# Substitutions in a nanobody against a DUF1987 protein

The starting design was a 122-residue nanobody that lay across a helix, a loop and a strand of its target, a DUF1987 domain-containing protein from Bacteroidota. All structures and effects on binding described here were computed, and none was tested by experiment.

Target sequence: MKNLVIEGTKYTPEIKSDIQKKEIRFYGSSYPENANEFYQPVYEWVEKYFEKGESVLDVNFYIYYFNTSTSKCFMNLLEILEKNHKADHKINVNWYYSEDDEDSLDSGEKLFMEMDLNFKLIPVDKI

Starting nanobody: QVQLQESGGGLVQAGDSLRLSCTTSGSTSSILRVGWFRQAPGEEREFGASIRESGRAKYADSVKGRFTISRDNAKNTVYLQMNSLKAEDTAVYYCAALGYERTSGRGGYAYWGQGTQVTVSS

The predicted pose of the binder on its target:
Amino acid sequence: MKNLVIEGTKYTPEIKSDIQKKEIRFYGSSYPENANEFYQPVYEWVEKYFEKGESVLDVNFYIYYFNTSTSKCFMNLLEILEKNHKADHKINVNWYYSEDDEDSLDSGEKLFMEMDLNFKLIPVDKI
Amino acid sequence: QVQLQESGGGLVQAGDSLRLSCTTSGSTSSILRVGWFRQAPGEEREFGASIRESGRAKYADSVKGRFTISRDNAKNTVYLQMNSLKAEDTAVYYCAALGYERTSGRGGYAYWGQGTQVTVSS
């Protein structure tokens, strides 16, 4: 299998995986016209990653803003990760936010409170 | 480890005000939010309000406009000012802490106080 590489735009995040580092990274803002279609390759990549026998994944979010349709897509991704976590895979989810961006912290907190996953809310000076 | 201690509960009449205090100690730098929850007899525990170190607050619809959460970071204390109290506000009030990180198999508010009784008579 190969790495997922999606270049960012004004409306969609950069999404890049690194199988050797056992990481997938999300960077930017997310309000695509069709969020389900945009995120479908991400779900497929994550499912295939674990089907191929990988047991460790770090999921790193550097997201400034996302809309309601993206929120539903992130919840679907987190459900896929939660199922693999319950299958004894080691999954770490990290939400990075600018210390002065209370809305980003609110968004990350909301997404992760309902999931049975290892997660961290990580303040940084700037994303 | 985080410890929480509530105070300020008691018996009041409908229409009165009451201020609850929650003092935190231990690993307080790991706390993202301190929240107030309440549980009436025979009911499930219900979220009331929460506040970050920054002062950013959230309120349940049932208390919005009547309750105010605030904090004094120098004293590691969070306050719940309850105004225009009604009989239906009668409950045990709990203070709880939510951290910045969660290990597998754990979620939500991880540290809880013992609770303080608030009784509102008509």

Residues are numbered sequentially along each chain, without an antibody numbering scheme. The nanobody's Arg33 in CDR1 and Arg52, Arg56 and Lys58 in CDR2 formed salt bridges with an acidic patch comprising target Glu102, Asp103, Asp106 and Glu109. CDR3 lay against target Met113 and made hydrogen bonds, largely through backbone atoms, along the target stretch from Phe112 to Leu121. Each variant was made from, and compared with, the best design so far, called the template.

1. L98V, in CDR3, left the ranking about the same. Leu98 had rested against target Glu109 and Met113, whereas the shorter valine met target Lys110, with the nanobody docked differently. The tie therefore said little about how valine would fit the original site, and the template was kept.

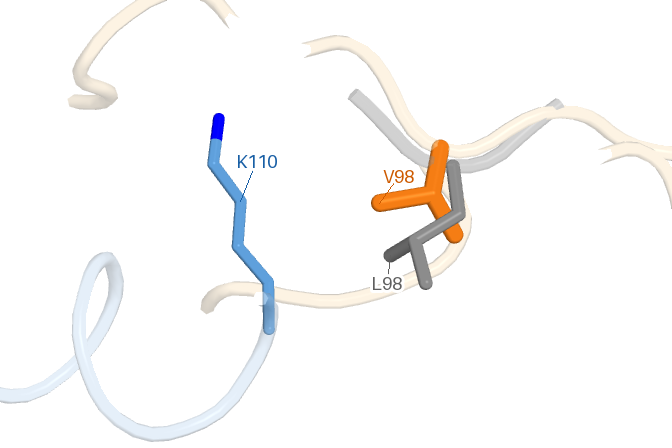
L98V near target Lys110, with the old binder laid onto the new pose, the old side chain in gray, the new in orange and the target residue in blue. Throughout, dashed lines are the polar contacts of just the one model drawn; the discussion ignores those that don't recur across predictions.

2. The CDR3 substitution G108P ranked far worse. Gly108 had made no consistent contact with the target, and the variant could not be placed reliably. Proline restricts a backbone that glycine leaves free, which may have disturbed this version of the loop. The substitution was dropped.

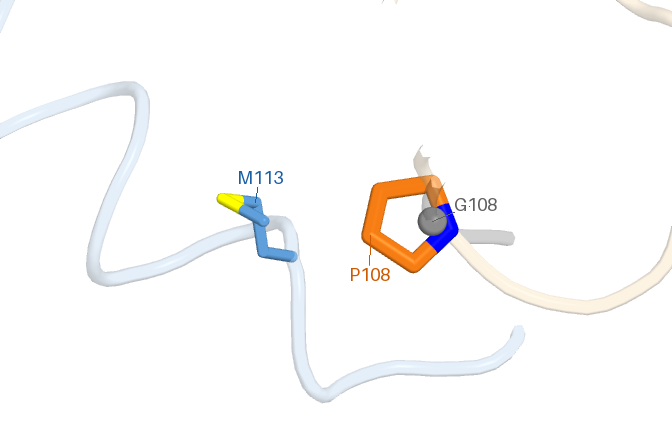
G108P near target Met113, with the variant laid onto the earlier design's pose.

3. With G99P, also in CDR3, the design ranked far better and became the template. Gly99 had no lasting target contact, and Pro99 only grazed target Phe112. Farther along the loop, nanobody Ser104 gained packing against target His85 and Asp116 and a hydrogen bond to the Asp116 backbone, while nanobody Glu101 lost its salt bridge to target Lys120. The proline probably acted indirectly, holding CDR3 in a shape that suited the target.

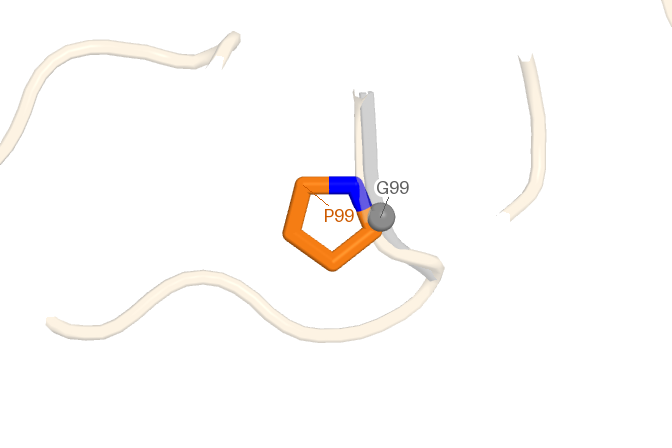
G99P, with no target residue close enough to be drawn.

4. G108P, repeated on the new template, ranked better and was carried forward. Gly108 by now brushed target Phe112 and Met113, and the proline ring settled against Met113. Nanobody Tyr100 gained packing with target Leu121, and nanobody Arg102 gained a hydrogen bond to the Met113 backbone, although nanobody Ser104 lost its hydrogen bonds to target Asp116. The only difference from variant 2 was Pro99, which presumably arranged the loop so that a second proline fitted. A substitution's effect can thus reverse with its background.

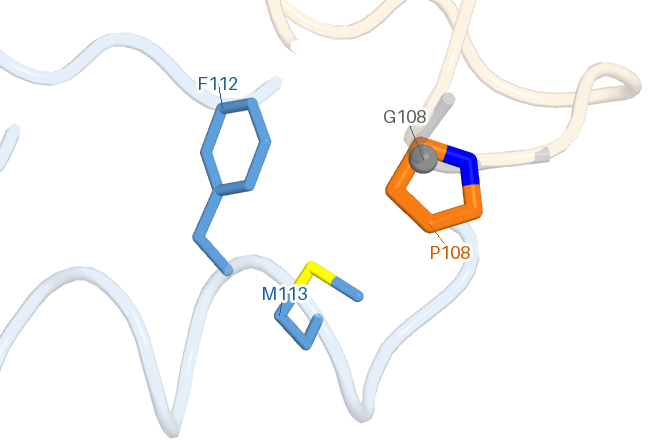
G108P with target Phe112 and Met113.

5. Together, the CDR3 substitutions S104P and G107P ranked better, and both entered the template. Ser104 had hydrogen-bonded to target His85 and Asn118 and lain against target His85, Asp116 and Leu117. Pro104 gave up those hydrogen bonds and fitted against His85, Leu117 and Asn118. Position 107 made no regular contact before or after. Further stiffening of the loop may have helped, but neither proline could be credited separately.

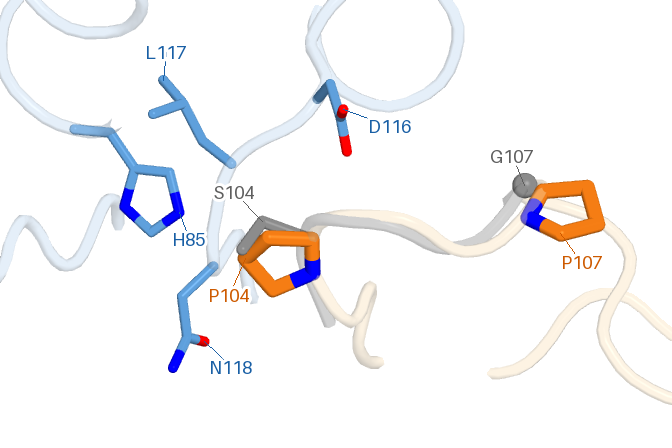
S104P and G107P with target His85, Asp116, Leu117 and Asn118.

6. Y100N, in CDR3, ranked about level with the template and was not retained. Asparagine lost the tyrosine's packing against target Leu121 but kept the backbone-to-backbone hydrogen bond to it, and nanobody Arg102 gained packing with target Phe119. The aromatic ring appeared dispensable, plausibly because this position worked mainly through its backbone.

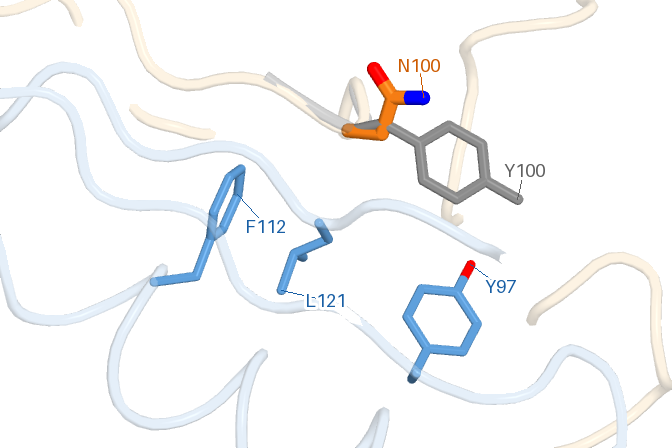
Y100N with target Tyr97, Phe112 and Leu121.

7. A variant combining R52T in CDR2 with L98M in CDR3 ranked worse and was set aside. Arg52 had formed salt bridges with target Glu102, Asp106 and Glu109 and leaned on target Leu105; the short, neutral threonine kept none of these. Met98 touched target Glu109 and Phe112, where leucine had touched Phe112 and Met113. Among other shifts, nanobody Ser54 and Arg56 lost their respective bonds to target Glu102 and Asp103, while nanobody Lys58 gained a salt bridge to Asp106. Reduced charge pairing was a likely cause, though the methionine may have contributed.

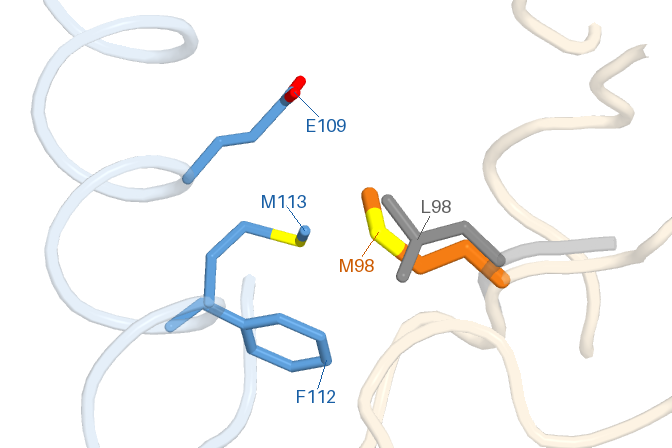
L98M with target Glu109, Phe112 and Met113.

8. Pairing R56E in CDR2 with L98Y in CDR3 gave a design that ranked far worse, so the template stood. No dependable binding arrangement emerged. Arg56 had paired with target Asp103 and Asp106, which would be expected to repel glutamate, and tyrosine may have crowded the space Leu98 occupied beside target Phe112 and Met113. Either change could have been responsible.

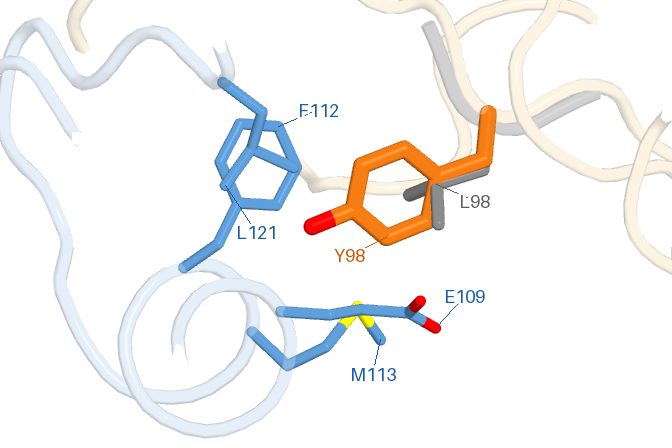
L98Y with target Glu109, Phe112, Met113 and Leu121, the variant laid onto the earlier design's pose.

9. With R33I in CDR1 and R102L in CDR3, the nanobody ranked far worse, and neither was kept. Arg33 had formed a salt bridge with target Glu109, and Arg102 had hydrogen-bonded to the backbone of target Phe112, Met113 and Met115, at the end of the helix. The variant docked differently, with Ile33 skimming target Glu114 and Leu102 against target Phe66, Lys110 and Leu111. Hydrocarbon side chains cannot make those polar bonds, which probably explained the move, although the two effects were not separated.

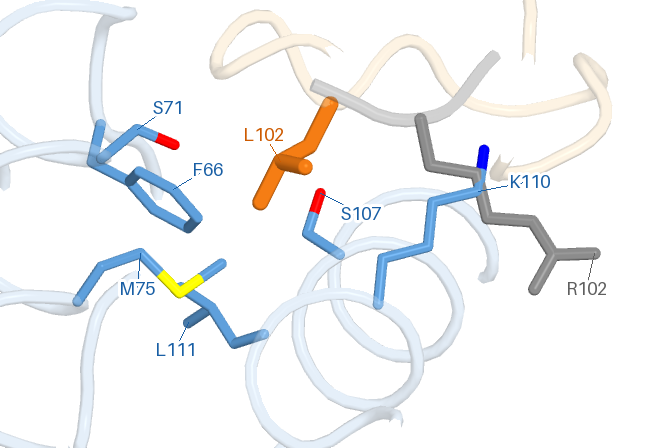
R102L with target Phe66, Ser71, Met75, Ser107, Lys110 and Leu111, the old binder laid onto the new pose.

10. P104R, in CDR3, ranked far worse and was discarded. Pro104 had nestled against target His85, Leu117 and Asn118, whereas the arginine variant had no well-defined position on the target. Since both serine and proline had been accommodated, the site may have lacked room for a long, charged side chain.

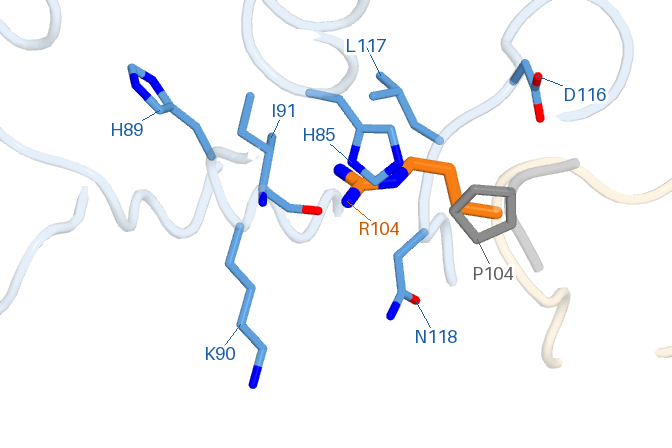
P104R with target His85, His89, Lys90, Ile91, Asp116, Leu117 and Asn118, the variant laid onto the earlier design's pose.

11. The CDR3 variant P99H ranked worse, so Pro99 stayed. Histidine, like proline, made only glancing contact with target Phe112, and nanobody Arg33 even gained a salt bridge to target Asp106. The contacts did not explain the decline, but proline's advantage over both glycine and histidine pointed to backbone restraint.

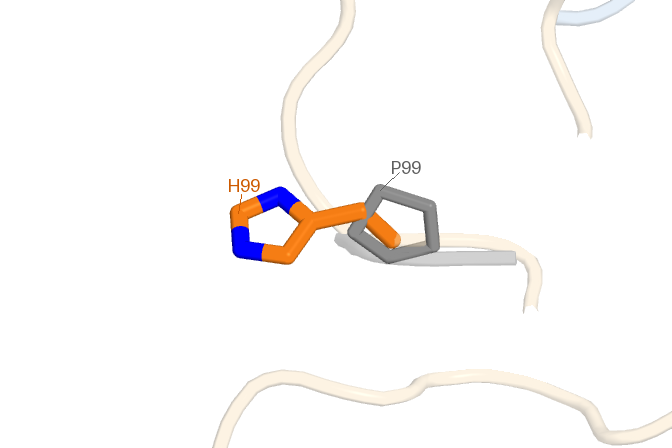
P99H, with no target residue close enough to be drawn.

12. After P108A in CDR3, the design ranked worse, and the proline was retained. Both residues lay against target Met113, and nanobody Arg33 again gained a salt bridge to target Asp106. With no contact lost, the greater flexibility of alanine was a plausible explanation.

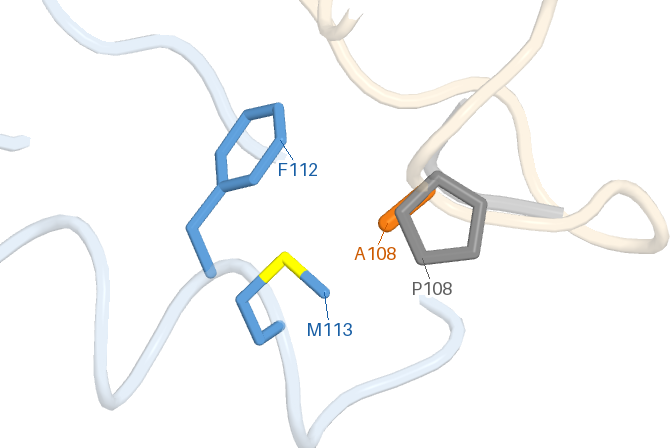
P108A with target Phe112 and Met113.

13. R52P in CDR2 and L98P in CDR3 jointly ranked far worse and were not adopted. Modeling gave no convincing complex. The substitutions removed the arginine that bridged target Glu102, Asp106 and Glu109 and the leucine that covered target Phe112 and Met113, and either proline may also have distorted the backbone. Proline was evidently no general recipe for improvement.

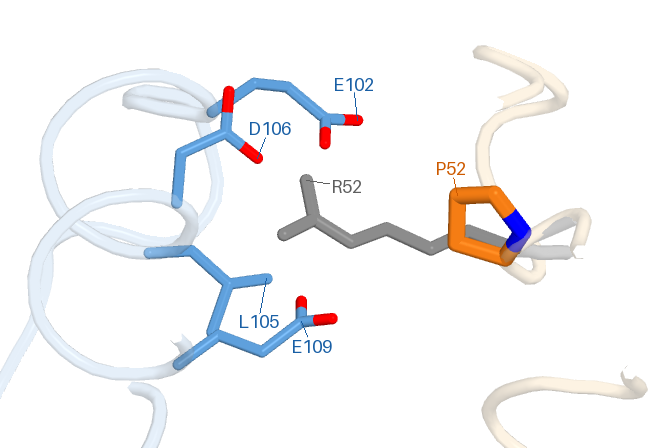
R52P with target Glu102, Leu105, Asp106 and Glu109, the variant laid onto the earlier design's pose.

14. The adjacent CDR3 substitutions P108F and Y109D ranked far worse, leaving the template unchanged. Pro108 and Tyr109 had both pressed against target Met113, and neither replacement maintained a target contact. Nanobody Leu98 also lost its packing with target Phe112 and Met113, as did nanobody Tyr100 with target Leu121. A bulky ring, a new negative charge or both seemed to have broken up this hydrophobic cluster.

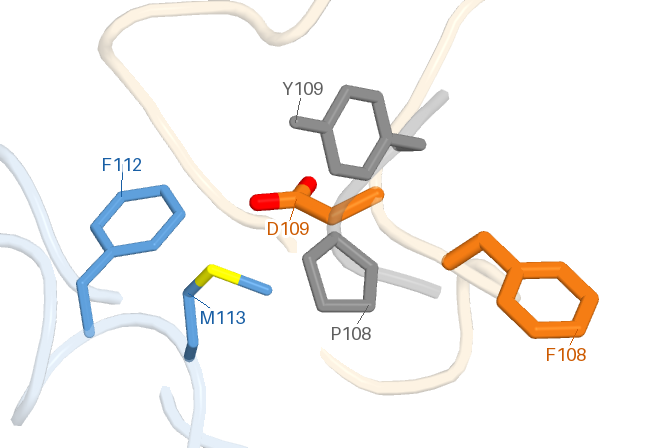
P108F and Y109D with target Phe112 and Met113.

15. K58I, in CDR2, made no appreciable difference to the ranking and was not carried forward. The salt bridge from Lys58 to target Glu109 disappeared, and isoleucine supplied no contact in its place. That bridge may have been redundant, since nanobody Arg33 and Arg52 also paired with Glu109.

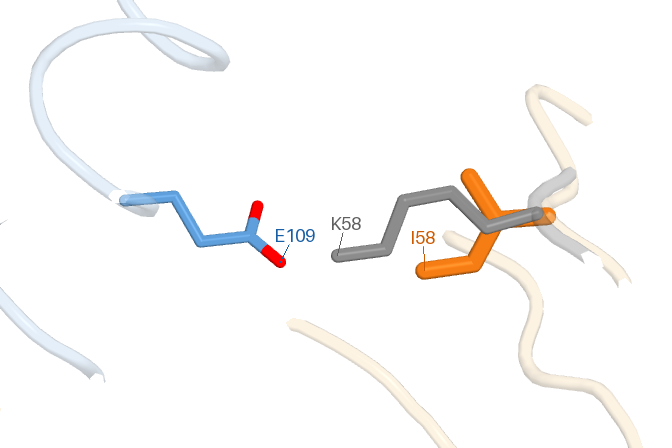
K58I with target Glu109.

The best design overall was variant 5, which carried G99P, S104P, G107P and G108P. It ranked far better than the starting nanobody, and its interface was predicted with confidence.

Final nanobody: QVQLQESGGGLVQAGDSLRLSCTTSGSTSSILRVGWFRQAPGEEREFGASIRESGRAKYADSVKGRFTISRDNAKNTVYLQMNSLKAEDTAVYYCAALPYERTPGRPPYAYWGQGTQVTVSS

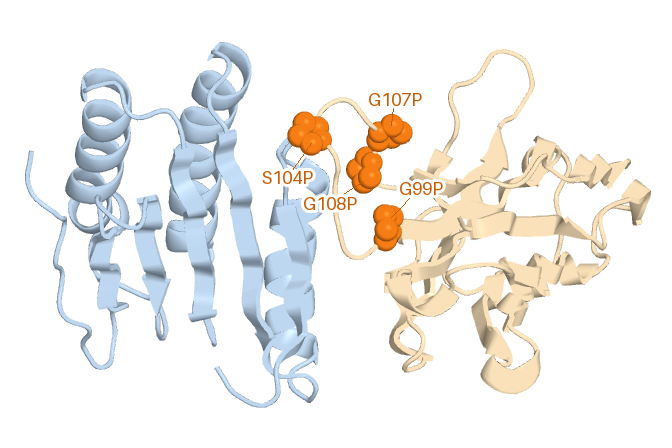
The whole final complex, with the target in pale blue, the nanobody in pale orange and the side chains that differ from the start as orange spheres.

The predictions favored a binder that met the target's acidic helix with positive charge, supplied by nanobody Arg33, Arg52 and Arg56. They also favored hydrophobic packing by nanobody Leu98, Pro108 and Tyr109 around target Met113, and a long hydrogen-bond donor, nanobody Arg102, at the end of that helix. These arginines and Tyr109 were replaced only in double variants, so their individual importance remained an inference. The side chains of nanobody Lys58 and Tyr100 could each be exchanged with little effect.

The clearest preference was for proline at CDR3 position 99 and, once that was present, at 108, with a further gain from prolines at 104 and 107 together. The predictions disfavored arginine at 104 and the paired changes that removed or reversed the interface arginines' charges or put bulk and negative charge at 108 and 109.